# Minibinder designs against a Propionibacteriaceae HTH deoR-type protein

The target was an HTH deoR-type domain-containing protein from Propionibacteriaceae, possibly a single domain of it.

Target sequence: MTRTPRRRKPRPAHPADPRTLARQLARQQEVLHVLLAQRGEPLAVDALAERLGVSERTVERDLERLRAARLPLRGRGGTGGGVWLDVSRARQPLRLDDDQVMALVLALDFLDADLPERLVQTREQLRNLLDEPSLF

Starting minibinder: SRRRRGEVRMIFDITLFYNDDGLVVKVVVRVRPASASARPSAAEEARARRKALLLSELVLDLARFIEKRARQ

Structure prediction before any mutation:
């Protein structure tokens, strides 16, 4: 009788080069997505770890990094507590549909400036996703 | 390339988080169907999440570019 945990590869294709840093940043985005979905309600660390498919210790390290970056994370420390985002430190969300995202992407072509290479690459990947034809 | 008629419309909510100095430190993009009754397929959801990730990276990179330019 065997149990085999499946490893998911949750990563989008970019950025390529600093692989450990990119993985850490992608996970930080996932943590923030989950906390935003809670709309300010506390979420226990074990529930967050379960949703992310990582250990509680990994989540705690991620939360420490986010607090060190001065993100407005709140938490009842220790047992029985949870974490949440203090949304009073966030600006109101800007709401865009696909057409408005494409308009933003296209508008960047008209900036009269030398854009950093990373920004140009991200723009092209997003443009390609927005224009992607049906694949089977 | 135009969007197919039957595709679920998605909304991207872009949230900027600032530090005490007023600088953007994170951009989070949440994606949801435009209609609460819409039932996107798993493929539509995965594609929308990939767009949201790239959009969050784009907006953060743009914020960094603007911050550098303002210092020059």
């Amino acid at each position: 009788m065997t149990r085999t945990p499946r490893r998911r590869k949750p990563r989008p294709a970019h950025p390529a080069d600093p692989r450990t840093l990119a993985r850490q940043l992608a996970r930080q985005q996932e943590v923030l997505h989950v906390l935003l979905a809670q709309r300010g309600e506390p979420l226990a660390v074990d529930a967050l770890a379960e949703r992310l498919g990582v250990s509680e210790r990994t989540v705690e390290r991620d939360l420490e990094r986010l607090r060190a970056a001065r993100l407005p994370l709140r938490g009842r420390g220790g047992t029985g507590g949870g974490v949440w985002l203090d949304v009073s430190r966030a600006r109101q969300p800007l709401r865009l549909d696909d057409d408005q995202v494409m308009a933003l992407v296209l508008a960047l072509d008209f900036l009269d400036a030398d854009l950093p290479e990373r920004l140009v690459q991200t723009r092209e990947q997003l443009r390609n996703l927005l224009d992607e034809p049906s694949l089977f | 390339s135009r969007r197919r008629r039957g595709e679920v419309r998605m909304i991207f909510d872009i949230t900027l988080f600032y530090n005490d100095d007023g600088l953007v430190v994170k951009v989070v993009v949440r994606v949801r169907p435009a209609s609460a009754s819409a039932r996107p397929s798993a493929a539509e959801e995965a594609r929308a999440r990939r767009k949201a990730l790239l959009l969050s990276e784009l907006v953060l990179d743009l914020a960094r570019f603007i911050e550098k330019r303002a210092r020059q």

Every structure and binding outcome here comes from prediction, with nothing measured experimentally.

## L54Q/F65L

With L54Q/F65L, the modelled interface deteriorated sharply. On the binder's helix, Leu54 had rested against target Gln125 and Leu126, and Phe65 against target Leu115 and Pro116. The design could not be placed reliably, perhaps because a polar glutamine and a smaller leucine covered these largely nonpolar patches poorly.

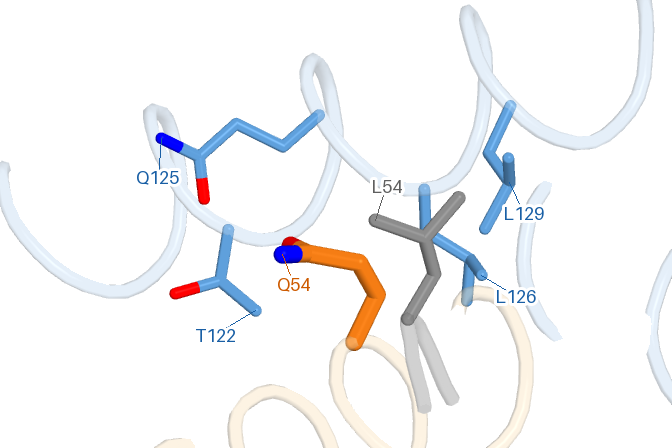
L54Q beside target Gln125 and Leu126, with the old side chain gray, the new one orange and target residues blue. Here and below, any dashes link polar atoms that lie close in one sampled model; a bond that most other predictions lack is treated as absent in the text.

## K51M/L55M

The modelled interface deteriorated after K51M/L55M, leaving the binding mode uncertain. Binder Lys51 had formed a salt bridge with target Asp98 and lain along Leu126, Leu129 and Leu130, while binder Leu55 met target Val101 and Leu126. Methionine cannot form that bridge and is more flexible than leucine, but neither effect was isolated.

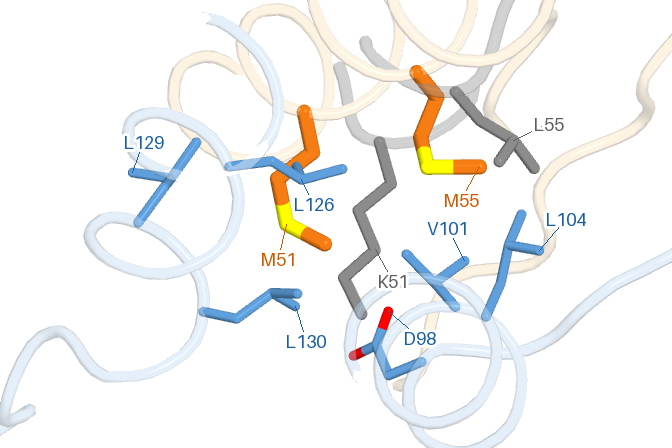
K51M/L55M among target Asp98, Val101, Leu126, Leu129 and Leu130.

## S1R/L58V

S1R/L58V made the modelled interface deteriorate, and no dependable placement emerged. Binder Ser1 had no consistent partner, whereas Leu58 sat among target Leu108, Leu119, Thr122 and Arg123. Valine, shorter and less suited to a helix, was the likelier cause.

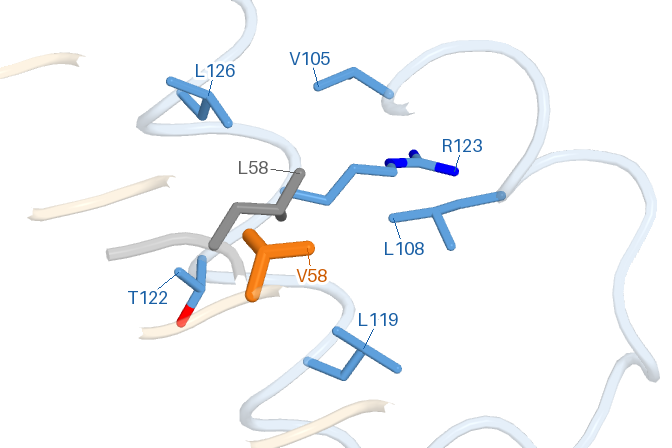
L58V with target Leu108, Leu119, Thr122 and Arg123.

## L62Q/R69K

A large deterioration of the modelled interface followed L62Q/R69K. Binder Leu62 had leaned on target Leu108 and Leu119, while binder Arg69 only grazed target Ala113. The new complex was poorly defined, probably because a polar amide now faced leucines.

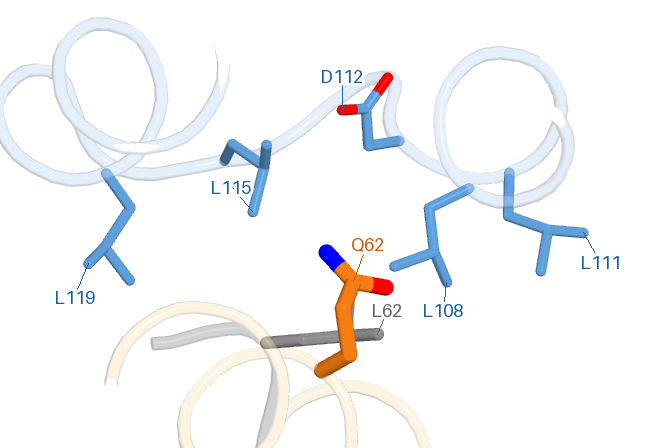
L62Q near target Leu108 and Leu119.

## F12L/L54M

The modelled interface deteriorated with F12L/L54M. Phe12, on the binder's first strand, had made a backbone hydrogen bond with target Leu96 and covered Val101; binder Leu54 had met target Gln125 and Leu126. Both replacements stayed hydrophobic, so shape may have mattered, though the prediction was too uncertain to show how.

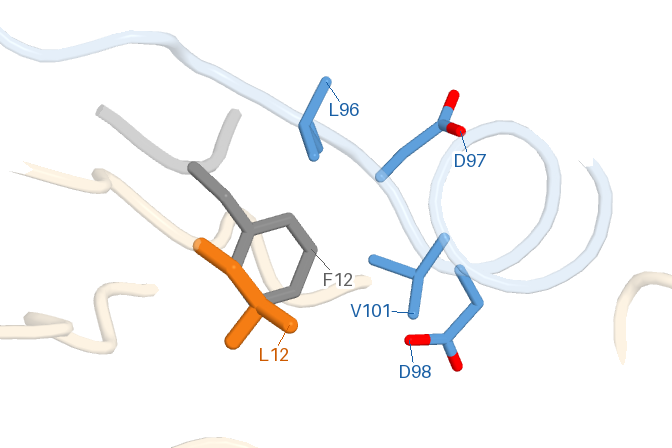
F12L beside target Leu96 and Val101.

## L53E/L58G

Under L53E/L58G, the modelled interface deteriorated severely and lost any reliable arrangement. Binder Leu53 had no lasting target contact. Glycine at 58 removed the side chain that reached between target Leu108, Leu119, Thr122 and Arg123, plausibly leaving a cavity and loosening the helix.

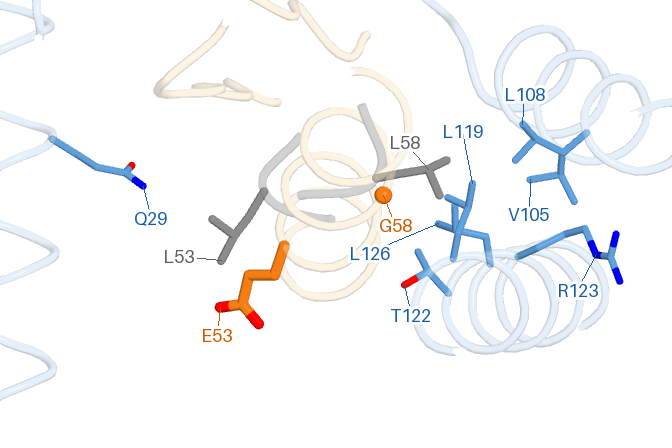
L53E/L58G with target Gln29, Leu108, Leu119, Thr122 and Arg123.

## F12M/E57L

F12M/E57L left the modelled interface essentially unchanged. Binder Met12 kept the backbone bond to target Leu96 but lost phenylalanine's contact with Val101, suggesting that the ring was dispensable. Binder Glu57 had brushed target Thr122, and Leu57 only skimmed Leu25, Arg118 and Thr122. Neither replacement was retained.

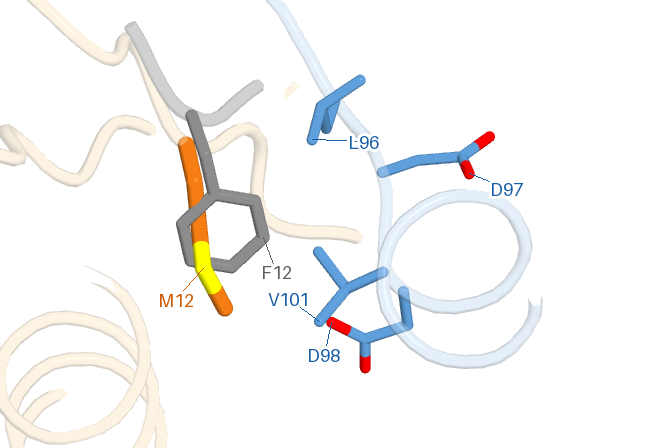
F12M near target Leu96 and Val101.

## K51I/F65W

The modelled interface held steady with K51I/F65W. Binder Ile51 kept the contacts with target Leu126, Leu129 and Leu130 but lost the bridge to Asp98, which binder Arg47 took over. Binder Trp65 added target Leu111 to the existing Leu115 and Pro116 contacts. Gains and losses may have cancelled, and the starting design remained the parent sequence.

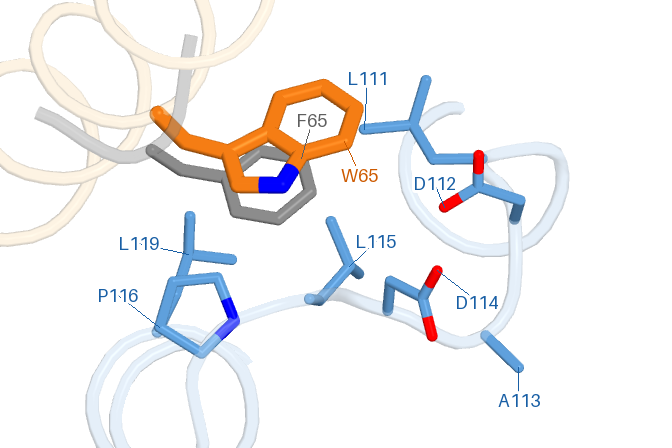
F65W with target Leu111, Leu115 and Pro116.

## L54H/R69Y

L54H/R69Y caused the modelled interface to deteriorate, with no trustworthy docking. Binder Arg69 had had only a marginal contact with target Ala113. A rigid, polar histidine at 54 may have fitted against target Gln125 and Leu126 less well than leucine.

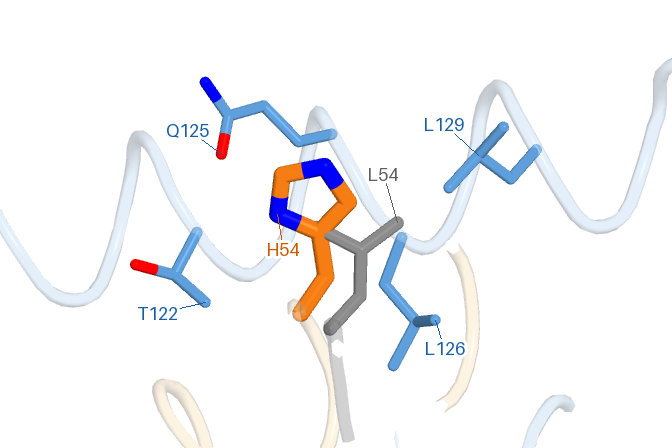
L54H beside target Gln125 and Leu126.

## D21H/D61P

After D21H/D61P, the modelled interface deteriorated and the binder's position became doubtful. Binder Asp21 had no regular partner, but Asp61 had lain against target Arg118 and Leu119, forming a salt bridge with the arginine. Proline removed that charge and probably distorted the helix.

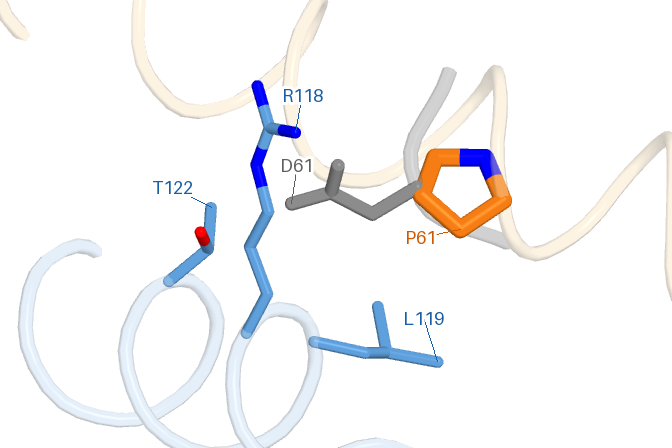
D61P near target Arg118, Leu119 and Thr122.

## F12I/L62V

The modelled interface deteriorated greatly with F12I/L62V, and no clear binding mode remained. Binder Phe12 had adjoined target Leu96 and Val101. Isoleucine generally suits a strand, so more suspicion fell on binder Val62, which may have been too short to reach target Leu108 and Leu119 as leucine had.

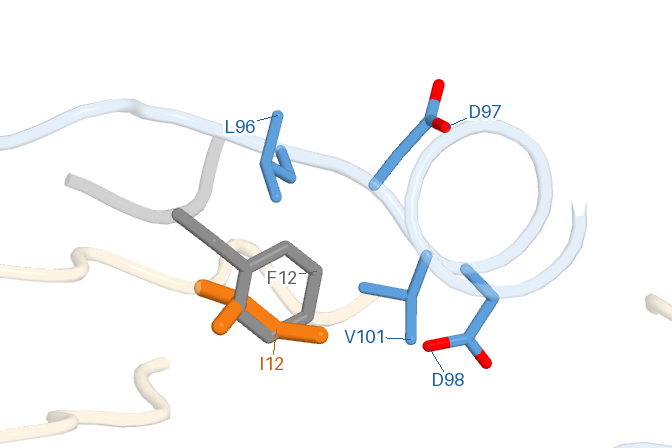
F12I with target Leu96 and Val101.

## K51Y/L58V

K51Y/L58V brought a steep deterioration of the modelled interface, leaving the complex unresolved. Valine again shortened the binder side chain facing target Leu108 and Leu119. This design fared worse than S1R/L58V, hinting that a bulky tyrosine also fitted poorly where binder Lys51 had met target Asp98, Leu126, Leu129 and Leu130.

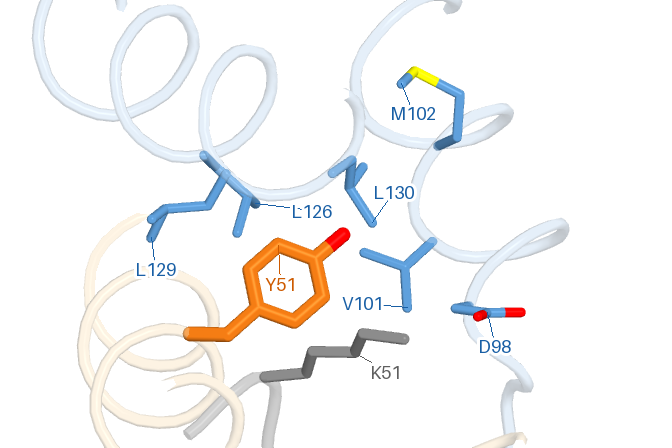
K51Y among target Asp98, Leu126, Leu129 and Leu130.

## R47D/L58M

With R47D/L58M, the modelled interface deteriorated and could not be reliably defined. Binder Arg47 had hydrogen-bonded to the backbone of target Leu129 and Glu132, a donor role that aspartate cannot fill. Methionine at 58 may also have matched the site around target Leu108 and Leu119 less closely than leucine.

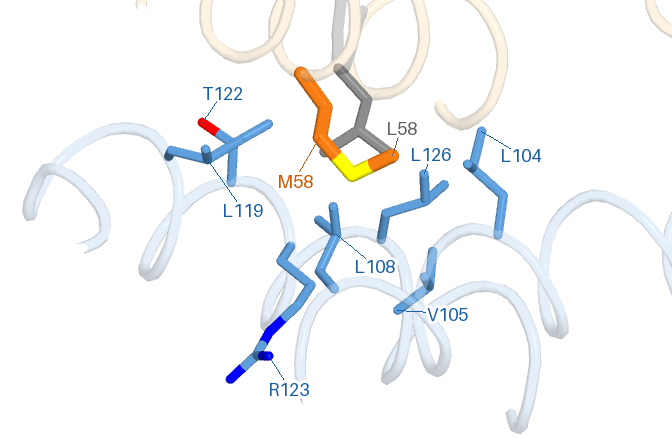
L58M with target Leu108, Leu119, Thr122 and Arg123.

## F17I/G22D

The modelled interface improved greatly with F17I/G22D. On the binder's first strand, Phe17 had touched target Leu36, Leu71, Pro72, Leu85 and Ala90; Ile17 kept Leu71, Pro72 and Leu85 and exchanged the others for Leu32. In the following loop, Gly22 had had no stable partner, whereas Asp22 formed a salt bridge with target Arg89.

Binder Asn19 also gained a contact with target Arg70 and a backbone hydrogen bond to Arg89, and binder Leu53 reached target Leu25. A compact, strand-favoring side chain and an added charge pair may have seated the binder better, though their shares could not be separated. This design became the parent sequence.

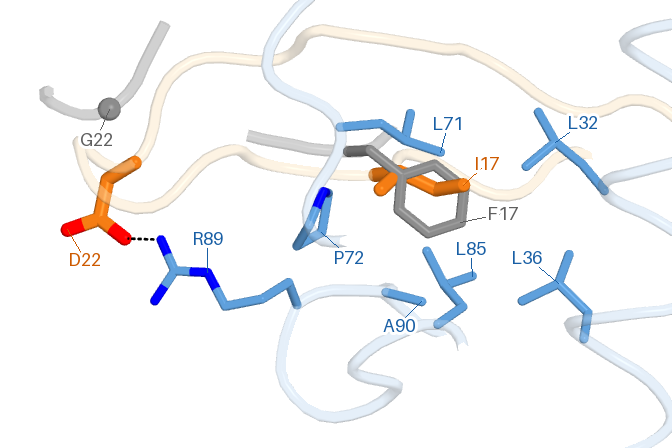
F17I/G22D among target Leu32, Leu71, Pro72, Leu85 and Arg89.

## D20N/R69Y

D20N/R69Y made no appreciable difference to the modelled interface. Binder Asp20 had formed a salt bridge with target Arg74, while neutral Asn20 only brushed Arg89. Binder Tyr69 lost arginine's faint contact with target Ala113. A new bridge from binder Glu57 to target Arg118 may have compensated. The parent sequence was kept.

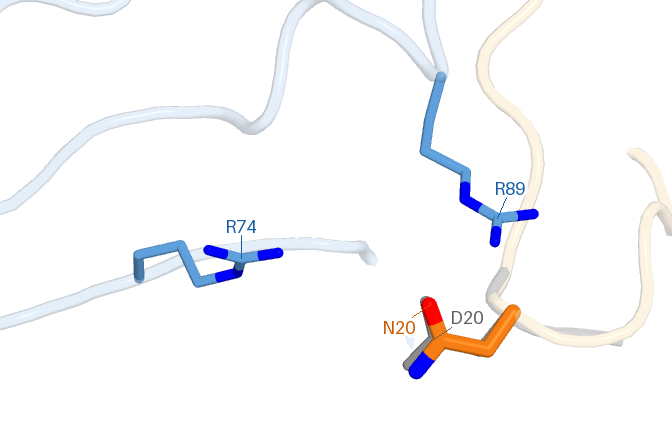
D20N near target Arg74 and Arg89.

## D22Q/L53V

A major deterioration of the modelled interface came with D22Q/L53V, along with an uncertain placement. Glutamine lacked the charge through which binder Asp22 had paired with target Arg89. Valine shortened binder Leu53, which in this parent sequence rested on target Leu25 and Ala26. Either loss could have been responsible.

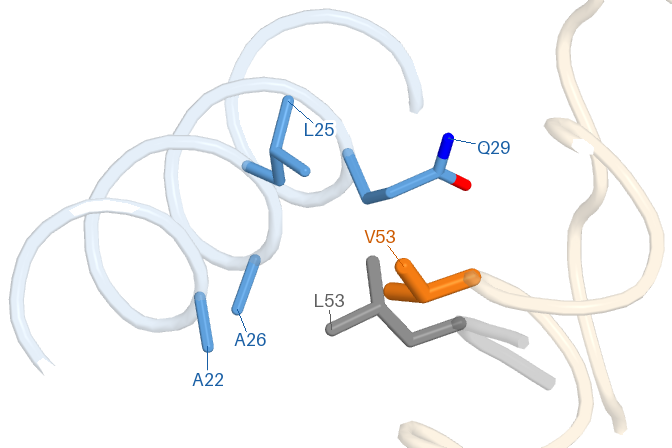
L53V laid onto the parent sequence's pose, beside target Leu25 and Ala26.

## I14V/L16P

The modelled interface improved with I14V/L16P, and both replacements were kept. Binder Val14 preserved isoleucine's backbone bond to target Leu94 and its contact with Leu96, but no longer nestled against Leu94. Binder Pro16 retained leucine's backbone bond to target Arg91, necessarily through its carbonyl, since proline has no amide hydrogen.

Elsewhere, binder Ile17 reached target Ala90 and binder Glu57 bridged to target Arg118, while binder Phe12 and Val28 lost contact with target Asp97 and His33, respectively. These shifts did not clearly explain the gain; proline may have stiffened the strand in a suitable shape.

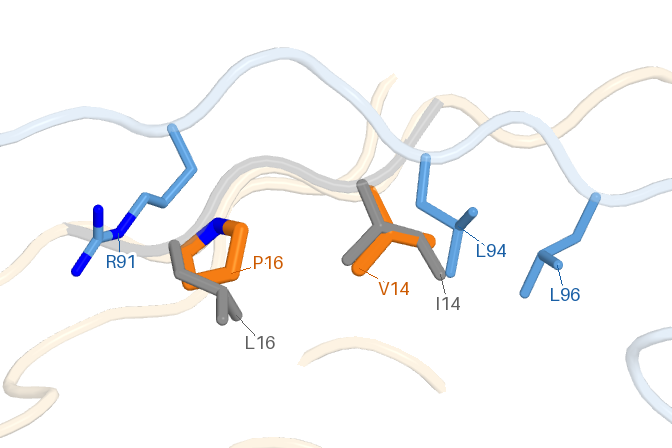
I14V/L16P along target Arg91, Leu94 and Leu96.

## Final design

The best design carried I14V/L16P/F17I/G22D. Its modelled interface was confidently predicted and greatly improved over the start.

Final sequence: SRRRRGEVRMIFDVTPIYNDDDLVVKVVVRVRPASASARPSAAEEARARRKALLLSELVLDLARFIEKRARQ

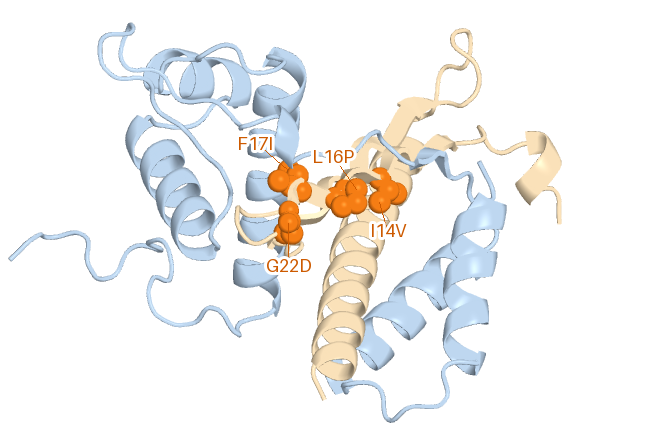
The final complex, with the target pale blue, the binder pale orange and side chains that differ from the start as orange spheres.

## What the predictions favored

Replacements always came in pairs, so preferences at single positions are inferences.

The predictions favored a binder strand whose backbone at 12, 14, 16 and 18 bonded to target Leu96, Leu94, Arg91 and Arg89. The best version had valine at 14, proline at 16 and a compact hydrophobic isoleucine at 17, facing target Leu71, Pro72 and Leu85. An acidic loop suited the nearby target Arg74 and Arg89, with Asp22 apparently more important than Asp20.

On the binder's helix, they favored leucines at 53, 54, 55, 58 and 62, notably against target Leu108, Leu119 and Leu126, and an aromatic residue at 65 over target Leu115 and Pro116. Around this core, the helix carried basic residues at 47 and 51, near target Asp98 and the Leu129 backbone, and acidic Glu57 and Asp61 opposite target Arg118.

The predictions argued against shortening the helix leucines, making them polar or swapping them for methionine, and against glycine or proline within the helix. Designs that reversed the charge at binder position 47 or removed it at 22 also fared poorly.